Biochemist: How does an antibody grip a surface that mixes hydrophobic side chains, charged groups and backbone that needs hydrogen-bond partners? Here that surface belongs to an ABM domain-containing protein from Shewanella, and the binder is an Fv.

Target: MGQLWINAGLVTEAGLDTDEVRLALHTLAASTVKEAGCIKFEVLQHQDNPSRFTLWEHWVSSDALSAHFEAEHTLAYLARNLTKVTYIENLTMVTNEEK

Starting heavy (HC) and light (LC) variable domains: VH: QVQLQQSGAEVKKPGESLKISCKGSGYNFTWYAIGWVRQMPGKGLEWMGIIQTLDSKTRYSPSFQGQVTISADKSISTAYMQWSSLKASDTAMYYCARGLPPWGSDDDGGFSTRHDIWGQGTMVTVSS VL: DIQMTQSPSTLSASVGDRVTITCRASQSISNKLAWYQQKPGKAPKLLIYQASKLQSGVPSRFSGSESGTEFTLTISSLQPDDFATYYCQQGYSSNITFGQGTKLEIK

This is the structural model for those sequences.
């Protein structure tokens, strides 16, 4: 039961207003950071392709992440079909490791 | 409208191969997992396995490990179940169902208990 | 494997009755339990998730509760549409399992 570091890529669905998506993701992040198991949830927009967004996430446990995907604010966001997830990267904090 | 549309009923003989499909529409397929459930005639529900559609990571029930292959093609929003050699005991209704996977974890941490959308089922009949 | 044992296997009741169906897990599963309704020839329908949360569009006469490893589905005032088979499902372990089902029949 370890902490999770996650980097996720989202792309705006074809034909949608990127400003609407940006606002929706901002709202999602504002709600998500209030979750007890959320350490970090940041949304970054790509300068070279504004239809792309990167999520930078840090969770206390896999149970916390599972609870996030069942939270009302997450389900409401997903139901709007604003973005497609294109990748998720599981990450480990780089530390000074001794033998 | 969010739905899962399964391929049509199949009548097969023992030893034949089969691949059935489950196509998602009305939602973003890569956000969700697809689970498969068997129901033998007059019997209850049996979980067979689940696939995370983004990266094709799969988990199988021990009862079905090695007996079926679960796969997905996210470019066409479709999940599959495949048998290499059917048995008469494979005669059953097969459902697919949408669920939320534990994103971003390599461990077997809990899946969502919420399978909110189900396909209509694919009846598979295997008889001599 | 986490075994889910439902009781009773068959329940006869009349319209208007309050009915309860129980599901016992062989170990702790936190709140990782769902309830489904299935009518003959139809796919299952999600009623309750996270042990007690009502799925959107499900009538408020349905409710779920938990105590330790015992989970209860309650229908407060049975309606004709509620005669069906009910299944619990744990989602705590990677090997998801269902209860064997409870058939709710008209008396």
């Amino acid at each position: 039961m370890g902490q999770l570091w996650i980097n996720a890529g989202l792309v705006t669905e074809a034909g949608l207003d990127t400003d609407e998506v940006r606002l929706a993701l901002h709202t999602l992040a504002a709600s998500t950071v209030k979750e007890a198991g959320c350490i970090k949830f940041e949304v970054l927009q790509h300068q070279d392709n504004p239809s792309r967004f990167t999520l930078w996430e840090h969770w206390v446990s896999s149970d916390a992440l599972s609870a996030h995907f069942e939270a009302e604010h997450t389900l409401a966001y997903l139901a709007r079909n604003l973005t497609k997830v294109t990748y998720i990267e599981n990450l480990t904090m780089v530390t000074n490791e001794e033998k | 409208q969010v739905q899962l549309q399964q391929s049509g009923a199949e009548v097969k003989k023992p030893g034949e191969s089969l691949k059935i499909s489950c196509k998602g529409s009305g939602y973003n397929f890569t956000w969700y997992a697809i689970g498969w459930v068997r129901q033998m005639p007059g019997k209850g529900l049996e979980w067979m396995g689940i696939i995370q559609t983004l990266d094709s990571k799969t988990r199988y029930s021990p009862s079905f490990q090695g007996q079926v292959t679960i796969s997905a093609d996210k470019s066409i929003s479709t999940a599959y179940m495949q048998w290499s050699s059917l048995k008469a005991s494979d005669t059953a209704m097969y459902y697919c169902a949408r669920g939320l996977p534990p994103w971003g974890s390599d461990d077997d941490g809990g899946f969502s208990t919420r399978h909110d959308i189900w396909g209509q089922g694919t009846m598979v009949t295997v008889s001599s | 494997d986490i075994q889910m044992t439902q009781s009773p296997s068959t329940l006869s009741a009349s319209v208007g009755d309050r009915v309860t169906i129980t599901c016992r897990a062989s170990q702790s599963i936190s709140n990782k339990l769902a309830w489904y309704q299935q009518k003959p020839g139809k796919a299952p329908k999600l009623l309750i998730y996270q042990a007690s949360k009502l799925q959107s569009g499900v009538p408020s006469r349905f409710s779920g509760s938990e105590s330790g490893t015992e989970f209860t589905l309650t229908i407060s005032s049975l309606q004709p549409d509620d005669f069906a088979t009910y299944y619990c499902q744990q989602g705590y372990s990677s090997n998801i399992t269902f209860g064997q089902g409870t058939k709710l029949e008209i008396k």

Structural biologist: Every structure and binding change here comes from computer prediction, with no laboratory measurement. Numbering is sequential along each chain, and residues without HC or LC belong to the target. At the start, HC Trp31 lies against Leu10, Phe69, Leu78 and Val85, while nearby CDR-H1 residues hydrogen-bond to target backbone. CDR-H2 meets the strand from Val85 to Ile88, and CDR-H3 reaches the helical residues Phe69 and Glu70.

Biochemist: What do HC N28T and HC G110N do?

Structural biologist: They make a far better predicted binder, which becomes the baseline. In CDR-H1, HC Asn28 rests on Glu13 and bonds to the Thr83 backbone; threonine instead hydrogen-bonds to Glu13 and packs against Lys84. In CDR-H3, asparagine turns a glancing contact with Ser66 into packing. The pose shifts, and the HC Gly104 backbone bonds to Ser62. A hydroxyl plausibly suits the Glu13 carboxylate, but either replacement could be responsible.

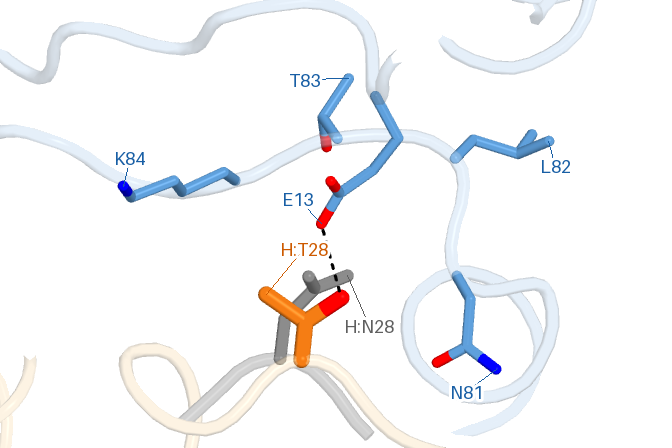
HC N28T near Glu13, Thr83 and Lys84, with the old side chain gray, the new one orange and target residues blue. These views use one predicted model apiece and draw its polar contacts as dashes; the text follows the consensus of the predictions, so the two can differ.

Biochemist: And HC L54F with HC W103Y?

Structural biologist: That is a poorer predicted binder, so the baseline stays. Phenylalanine in CDR-H2 keeps Val85 and Tyr87 but trades Thr86 for Ile88. Tyrosine in CDR-H3 keeps tryptophan's partners, Phe69 and Ile88, and adds Leu65. However, the pose moves, and Glu70 loses its hydrogen bond from HC Thr113 and its salt bridge with LC Lys32, which turns to Asp63. Those losses may outweigh the new packing.

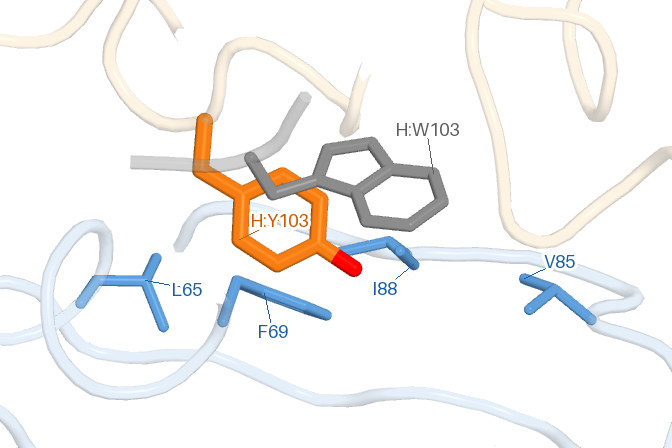
HC W103Y with Leu65, Phe69, Val85 and Ile88.

Biochemist: What about HC T28N and HC W31Y?

Structural biologist: The variant is a far poorer predicted binder, and no reliable complex emerges. HC position 28 reverts to asparagine, while HC position 31 loses the indole that spans the hydrophobic patch and bonds to the Thr83 backbone. Tyrosine is smaller and places its donor differently. Since the starting design docks with asparagine, I suspect the tryptophan's loss matters more.

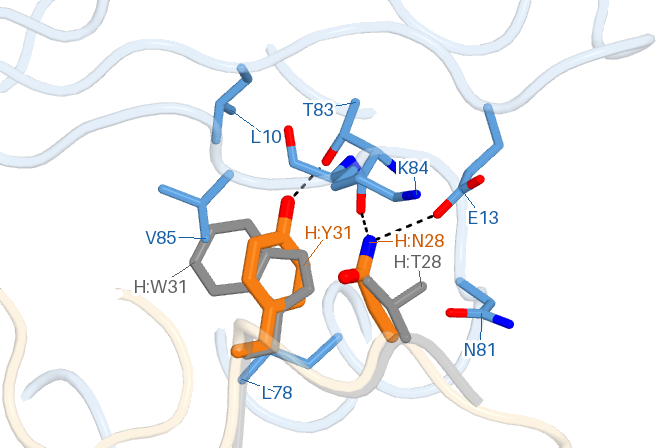
HC W31Y and HC T28N near Leu10, Glu13, Leu78, Thr83 and Val85.

Biochemist: How does HC Y27F with HC N110Y fare?

Structural biologist: It is also a much poorer predicted binder. HC position 27, in CDR-H1, only grazes Asn81 with either ring. Tyrosine at HC 110 lies against Asp63 instead of Ser66. Elsewhere CDR-H3 gains hydrogen bonds to Glu70 but loses the one to Ser62, along with HC Pro101's packing on Phe69. The bulky ring may disturb the loop, though these exchanges hardly explain so large a drop.

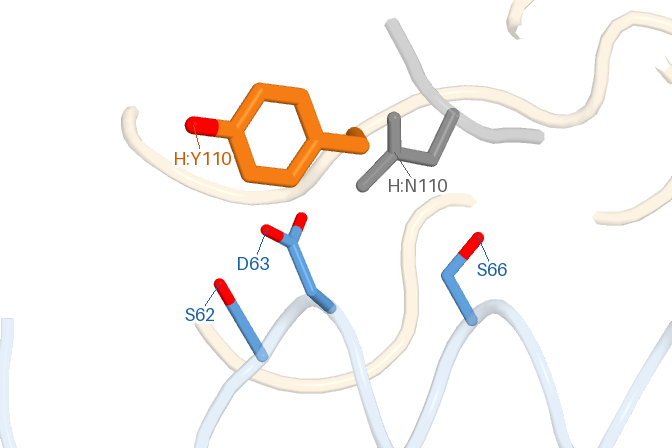
HC N110Y beside Ser62, Asp63 and Ser66.

Biochemist: Take HC T30I and HC P101F.

Structural biologist: Together they give a far poorer predicted binder, whose placement is uncertain. HC Thr30 hydrogen-bonds to the Val85 backbone, and isoleucine has no hydroxyl to do that. Phenylalanine replaces a rigid CDR-H3 proline that sits against Phe69. A missing bond or a changed loop could each account for it.

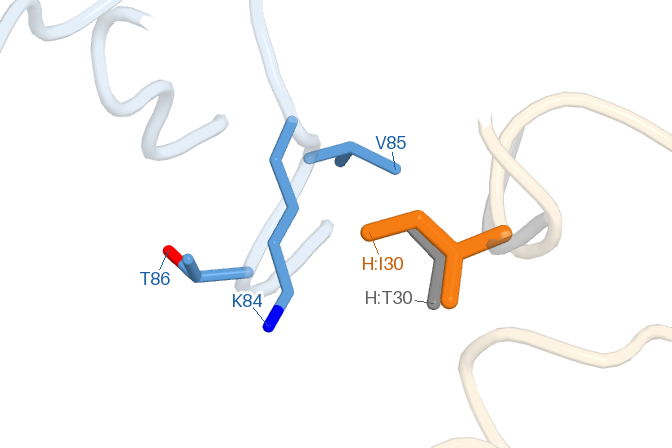
HC T30I near Lys84, Val85 and Thr86, with the variant laid onto the baseline pose.

Biochemist: What happens with HC G26Q and HC Y27N?

Structural biologist: This variant is a much poorer predicted binder. The HC Gly26 backbone bonds to Asn81, whereas glutamine merely brushes Glu13. Asparagine at HC 27 now rests on Glu13, and HC Thr28 loses both Glu13 and Lys84. HC Thr113 also releases Glu70. I infer that this stretch of CDR-H1 needs its original shape to present its polar groups.

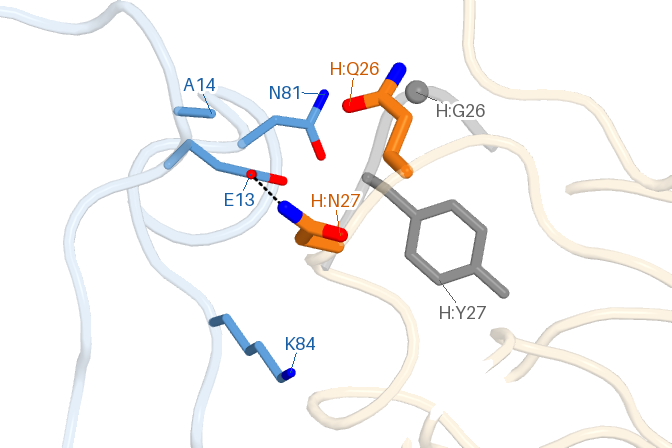
HC Y27N and HC G26Q near Glu13, Asn81 and Lys84, with the old binder laid onto the new pose.

Biochemist: And HC L100P plus HC G104K, both in CDR-H3?

Structural biologist: Again the result is a far poorer predicted binder. HC Leu100 packs against Glu70 and Leu75, but proline scarcely reaches Phe69 and Glu70. Lysine contacts Leu4, and glycine's backbone bond to Ser62 disappears. The pose shifts and the LC Lys32 salt bridge to Glu70 breaks. Both replacements restrict the backbone, which may prevent the loop from fitting.

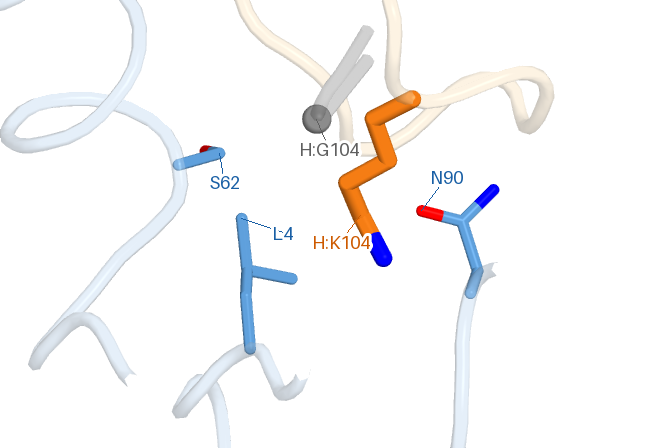
HC G104K with Leu4, Ser62 and Asn90, the old binder laid onto the new pose.

Biochemist: What comes of HC T30W with LC K53W?

Structural biologist: A far poorer predicted binder, with no dependable docking. LC Lys53, in CDR-L2, has no consistent target contact to lose. HC Thr30 has its bond to Val85, and a large indole is unlikely to stand in for a small hydroxyl. That fits the isoleucine result, although neither variant isolates the position.

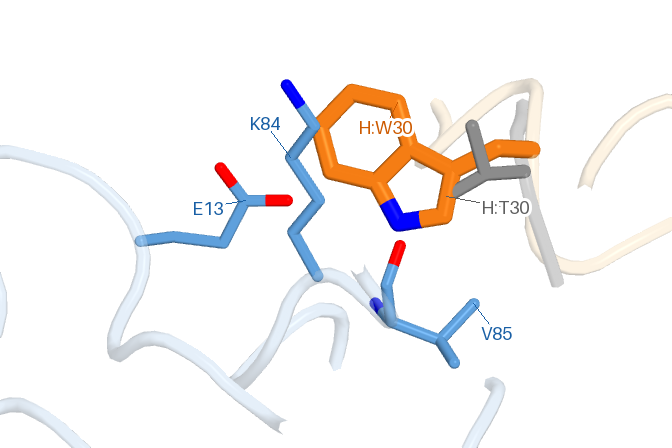
HC T30W near Glu13, Lys84 and Val85, with the variant laid onto the baseline pose.

Biochemist: How about HC L100R and LC Q50R?

Structural biologist: The pair yields a much poorer predicted binder. In CDR-L2, arginine forms a salt bridge with Glu70, which glutamine only skims. But LC Lys32 switches from Glu70 to Asp63, so one bridge replaces another. Arginine at HC 100 gives up leucine's packing on Glu70 and Leu75 to bond with Ser66, and the HC Gly104 and HC Thr113 hydrogen bonds vanish. The added charge seems not to repay these losses.

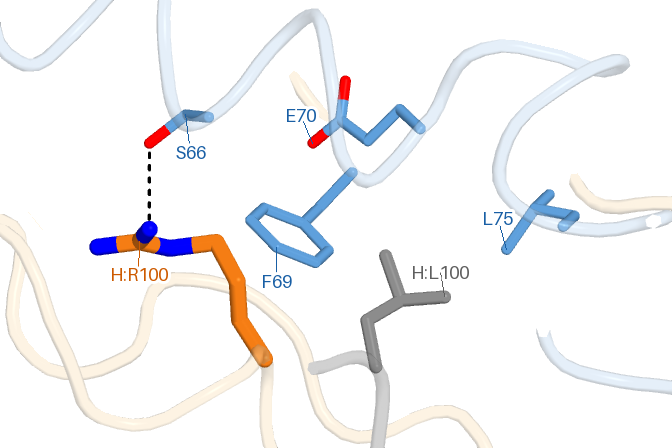
HC L100R among Ser66, Phe69, Glu70 and Leu75.

Biochemist: What about HC Y32D with HC L54G?

Structural biologist: It is a far poorer predicted binder, without a trustworthy pose. Glycine removes the side chain covering Val85, Thr86 and Tyr87. Aspartate puts a charge where CDR-H1's tyrosine lightly touches Leu78 and Ala79. Both plausibly spoil a nonpolar fit.

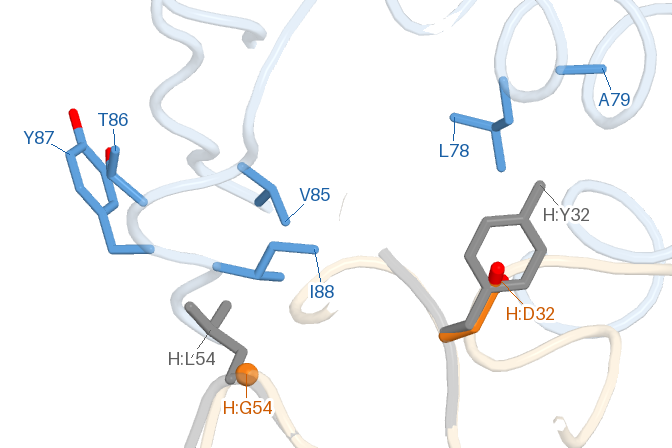
HC L54G and HC Y32D near Leu78, Ala79 and Val85 to Ile88, with the variant laid onto the baseline pose.

Biochemist: And HC W31V with HC R114I?

Structural biologist: These also produce a far poorer predicted binder that cannot be placed reliably. CDR-H3's arginine makes only marginal contact with Leu75 in this baseline, so suspicion falls on HC Trp31. Valine is hydrophobic, but has neither the indole's reach nor its hydrogen-bond donor.

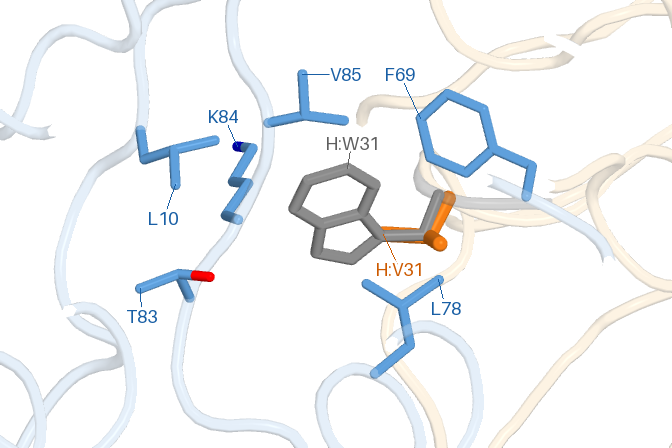
HC W31V near Leu10, Phe69, Leu78, Thr83 and Val85, with the variant laid onto the baseline pose.

Biochemist: Consider HC G104L and LC K32Y.

Structural biologist: That variant is a much poorer predicted binder, and its position is unresolved. Tyrosine cannot make CDR-L1's salt bridge with Glu70. Leucine adds bulk where glycine's backbone meets Ser62. Lost charge pairing, crowding or both could be the cause.

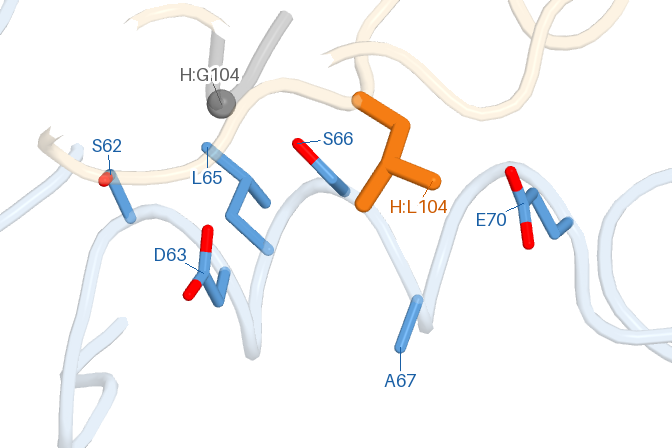
HC G104L near Ser62, Leu65 and Ser66, with the variant laid onto the baseline pose.

Biochemist: What do HC F29Y and LC G91Y do?

Structural biologist: They give a better predicted binder and are carried forward as the baseline. HC position 29, in CDR-H1, has no steady target contact with either ring. In CDR-L3, glycine has none either, but tyrosine packs against Glu70 and hydrogen-bonds to it. The pose adjusts: HC Leu100 moves onto Phe69 and Leu78, HC Pro102 meets Ser66, and the HC Gly104 backbone exchanges Ser62 for Asn90. LC Tyr91 is the likelier contributor, though HC Tyr29 could act indirectly.

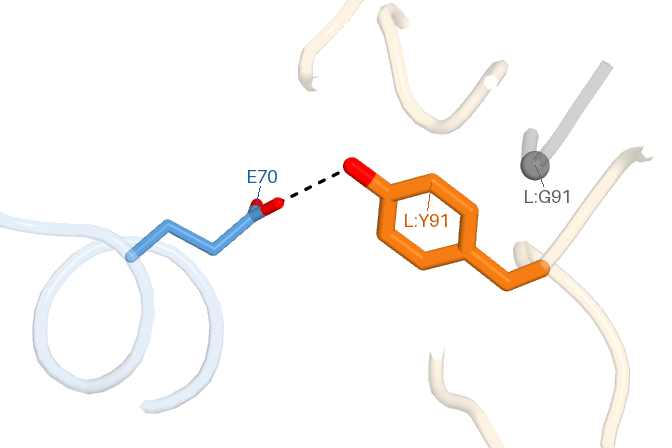
LC G91Y beside Glu70.

Biochemist: From there, what about HC Y27D and HC G104V?

Structural biologist: The result is a far poorer predicted binder with no convincing pose. HC Tyr27 hardly touches Asn81, but its ring may support CDR-H1. Branched valine could hinder the backbone bond to Asn90. Every variant that gives HC 104 a side chain fares badly, though always alongside another replacement.

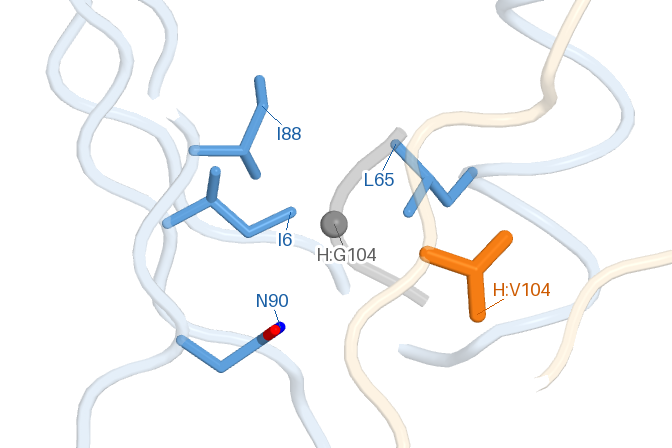
HC G104V near Ile6, Leu65, Ile88 and Asn90, with the variant laid onto the baseline pose.

Biochemist: And HC F111W with HC R114I?

Structural biologist: This is a poorer predicted binder. Neither aromatic residue at HC 111, in CDR-H3, holds a target contact. In this baseline HC Arg114 forms a salt bridge with Glu70, and isoleucine makes no lasting contact. HC Pro101 also takes over Phe69 and Leu78 from HC Leu100. The missing charge pair is a plausible cause.

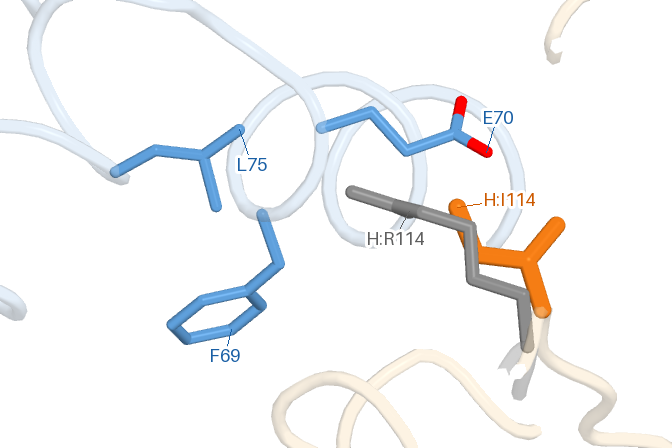
HC R114I near Phe69, Glu70 and Leu75.

Biochemist: How do HC P102A and LC Q55A compare?

Structural biologist: They make a roughly equivalent predicted binder, and the baseline is kept. Alanine loses proline's contact with Ser66, while LC position 55, in CDR-L2, stays out of steady contact. HC Leu100 leaves Phe69 and Leu78 for Glu70, but HC Pro101 picks up Phe69 and HC Leu54 gains Ile88, which may compensate.

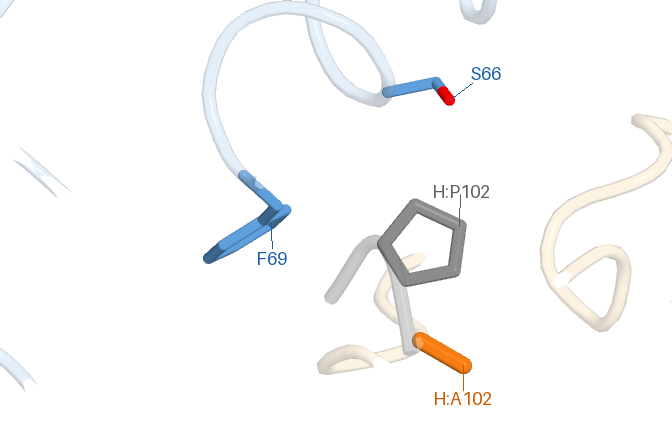
HC P102A with Ser66 and Phe69.

Biochemist: Which design comes out best overall?

Structural biologist: The one carrying HC N28T, HC F29Y, HC G110N and LC G91Y. It is a far better predicted binder than the start, with a confidently modelled interface.

Its sequence: VH: QVQLQQSGAEVKKPGESLKISCKGSGYTYTWYAIGWVRQMPGKGLEWMGIIQTLDSKTRYSPSFQGQVTISADKSISTAYMQWSSLKASDTAMYYCARGLPPWGSDDDGNFSTRHDIWGQGTMVTVSS VL: DIQMTQSPSTLSASVGDRVTITCRASQSISNKLAWYQQKPGKAPKLLIYQASKLQSGVPSRFSGSESGTEFTLTISSLQPDDFATYYCQQYYSSNITFGQGTKLEIK

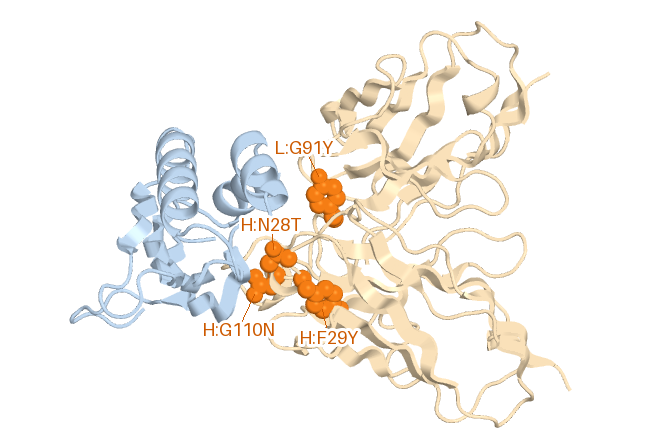
The whole final complex, with the target pale blue, the binder pale orange and side chains that differ from the start as orange spheres.

Biochemist: So what does this target want from a binder?

Structural biologist: Replacements come in pairs, so single-position preferences are inferences. The predictions favor a large indole at HC 31, covering Leu10, Leu78 and Val85 while bonding to the Thr83 backbone. Beside it they favor small hydroxyl side chains, HC Thr28 for Glu13 and HC Thr30 for the Val85 backbone. Hydrophobic cover comes from HC Leu54 on the strand and from HC Leu100 and HC Trp103 around Phe69. Glu70 suits a cluster of cations and donors: HC Arg114, LC Lys32, LC Gln50 and LC Tyr91.

They also favor glycine at HC 26 and HC 104, where the backbone makes the bond. Avoid adding bulk there, shrinking HC Trp31, removing the HC Thr30 hydroxyl, replacing the hydrophobic contacts with charge, or gaining a new contact at the expense of Glu70's existing partners.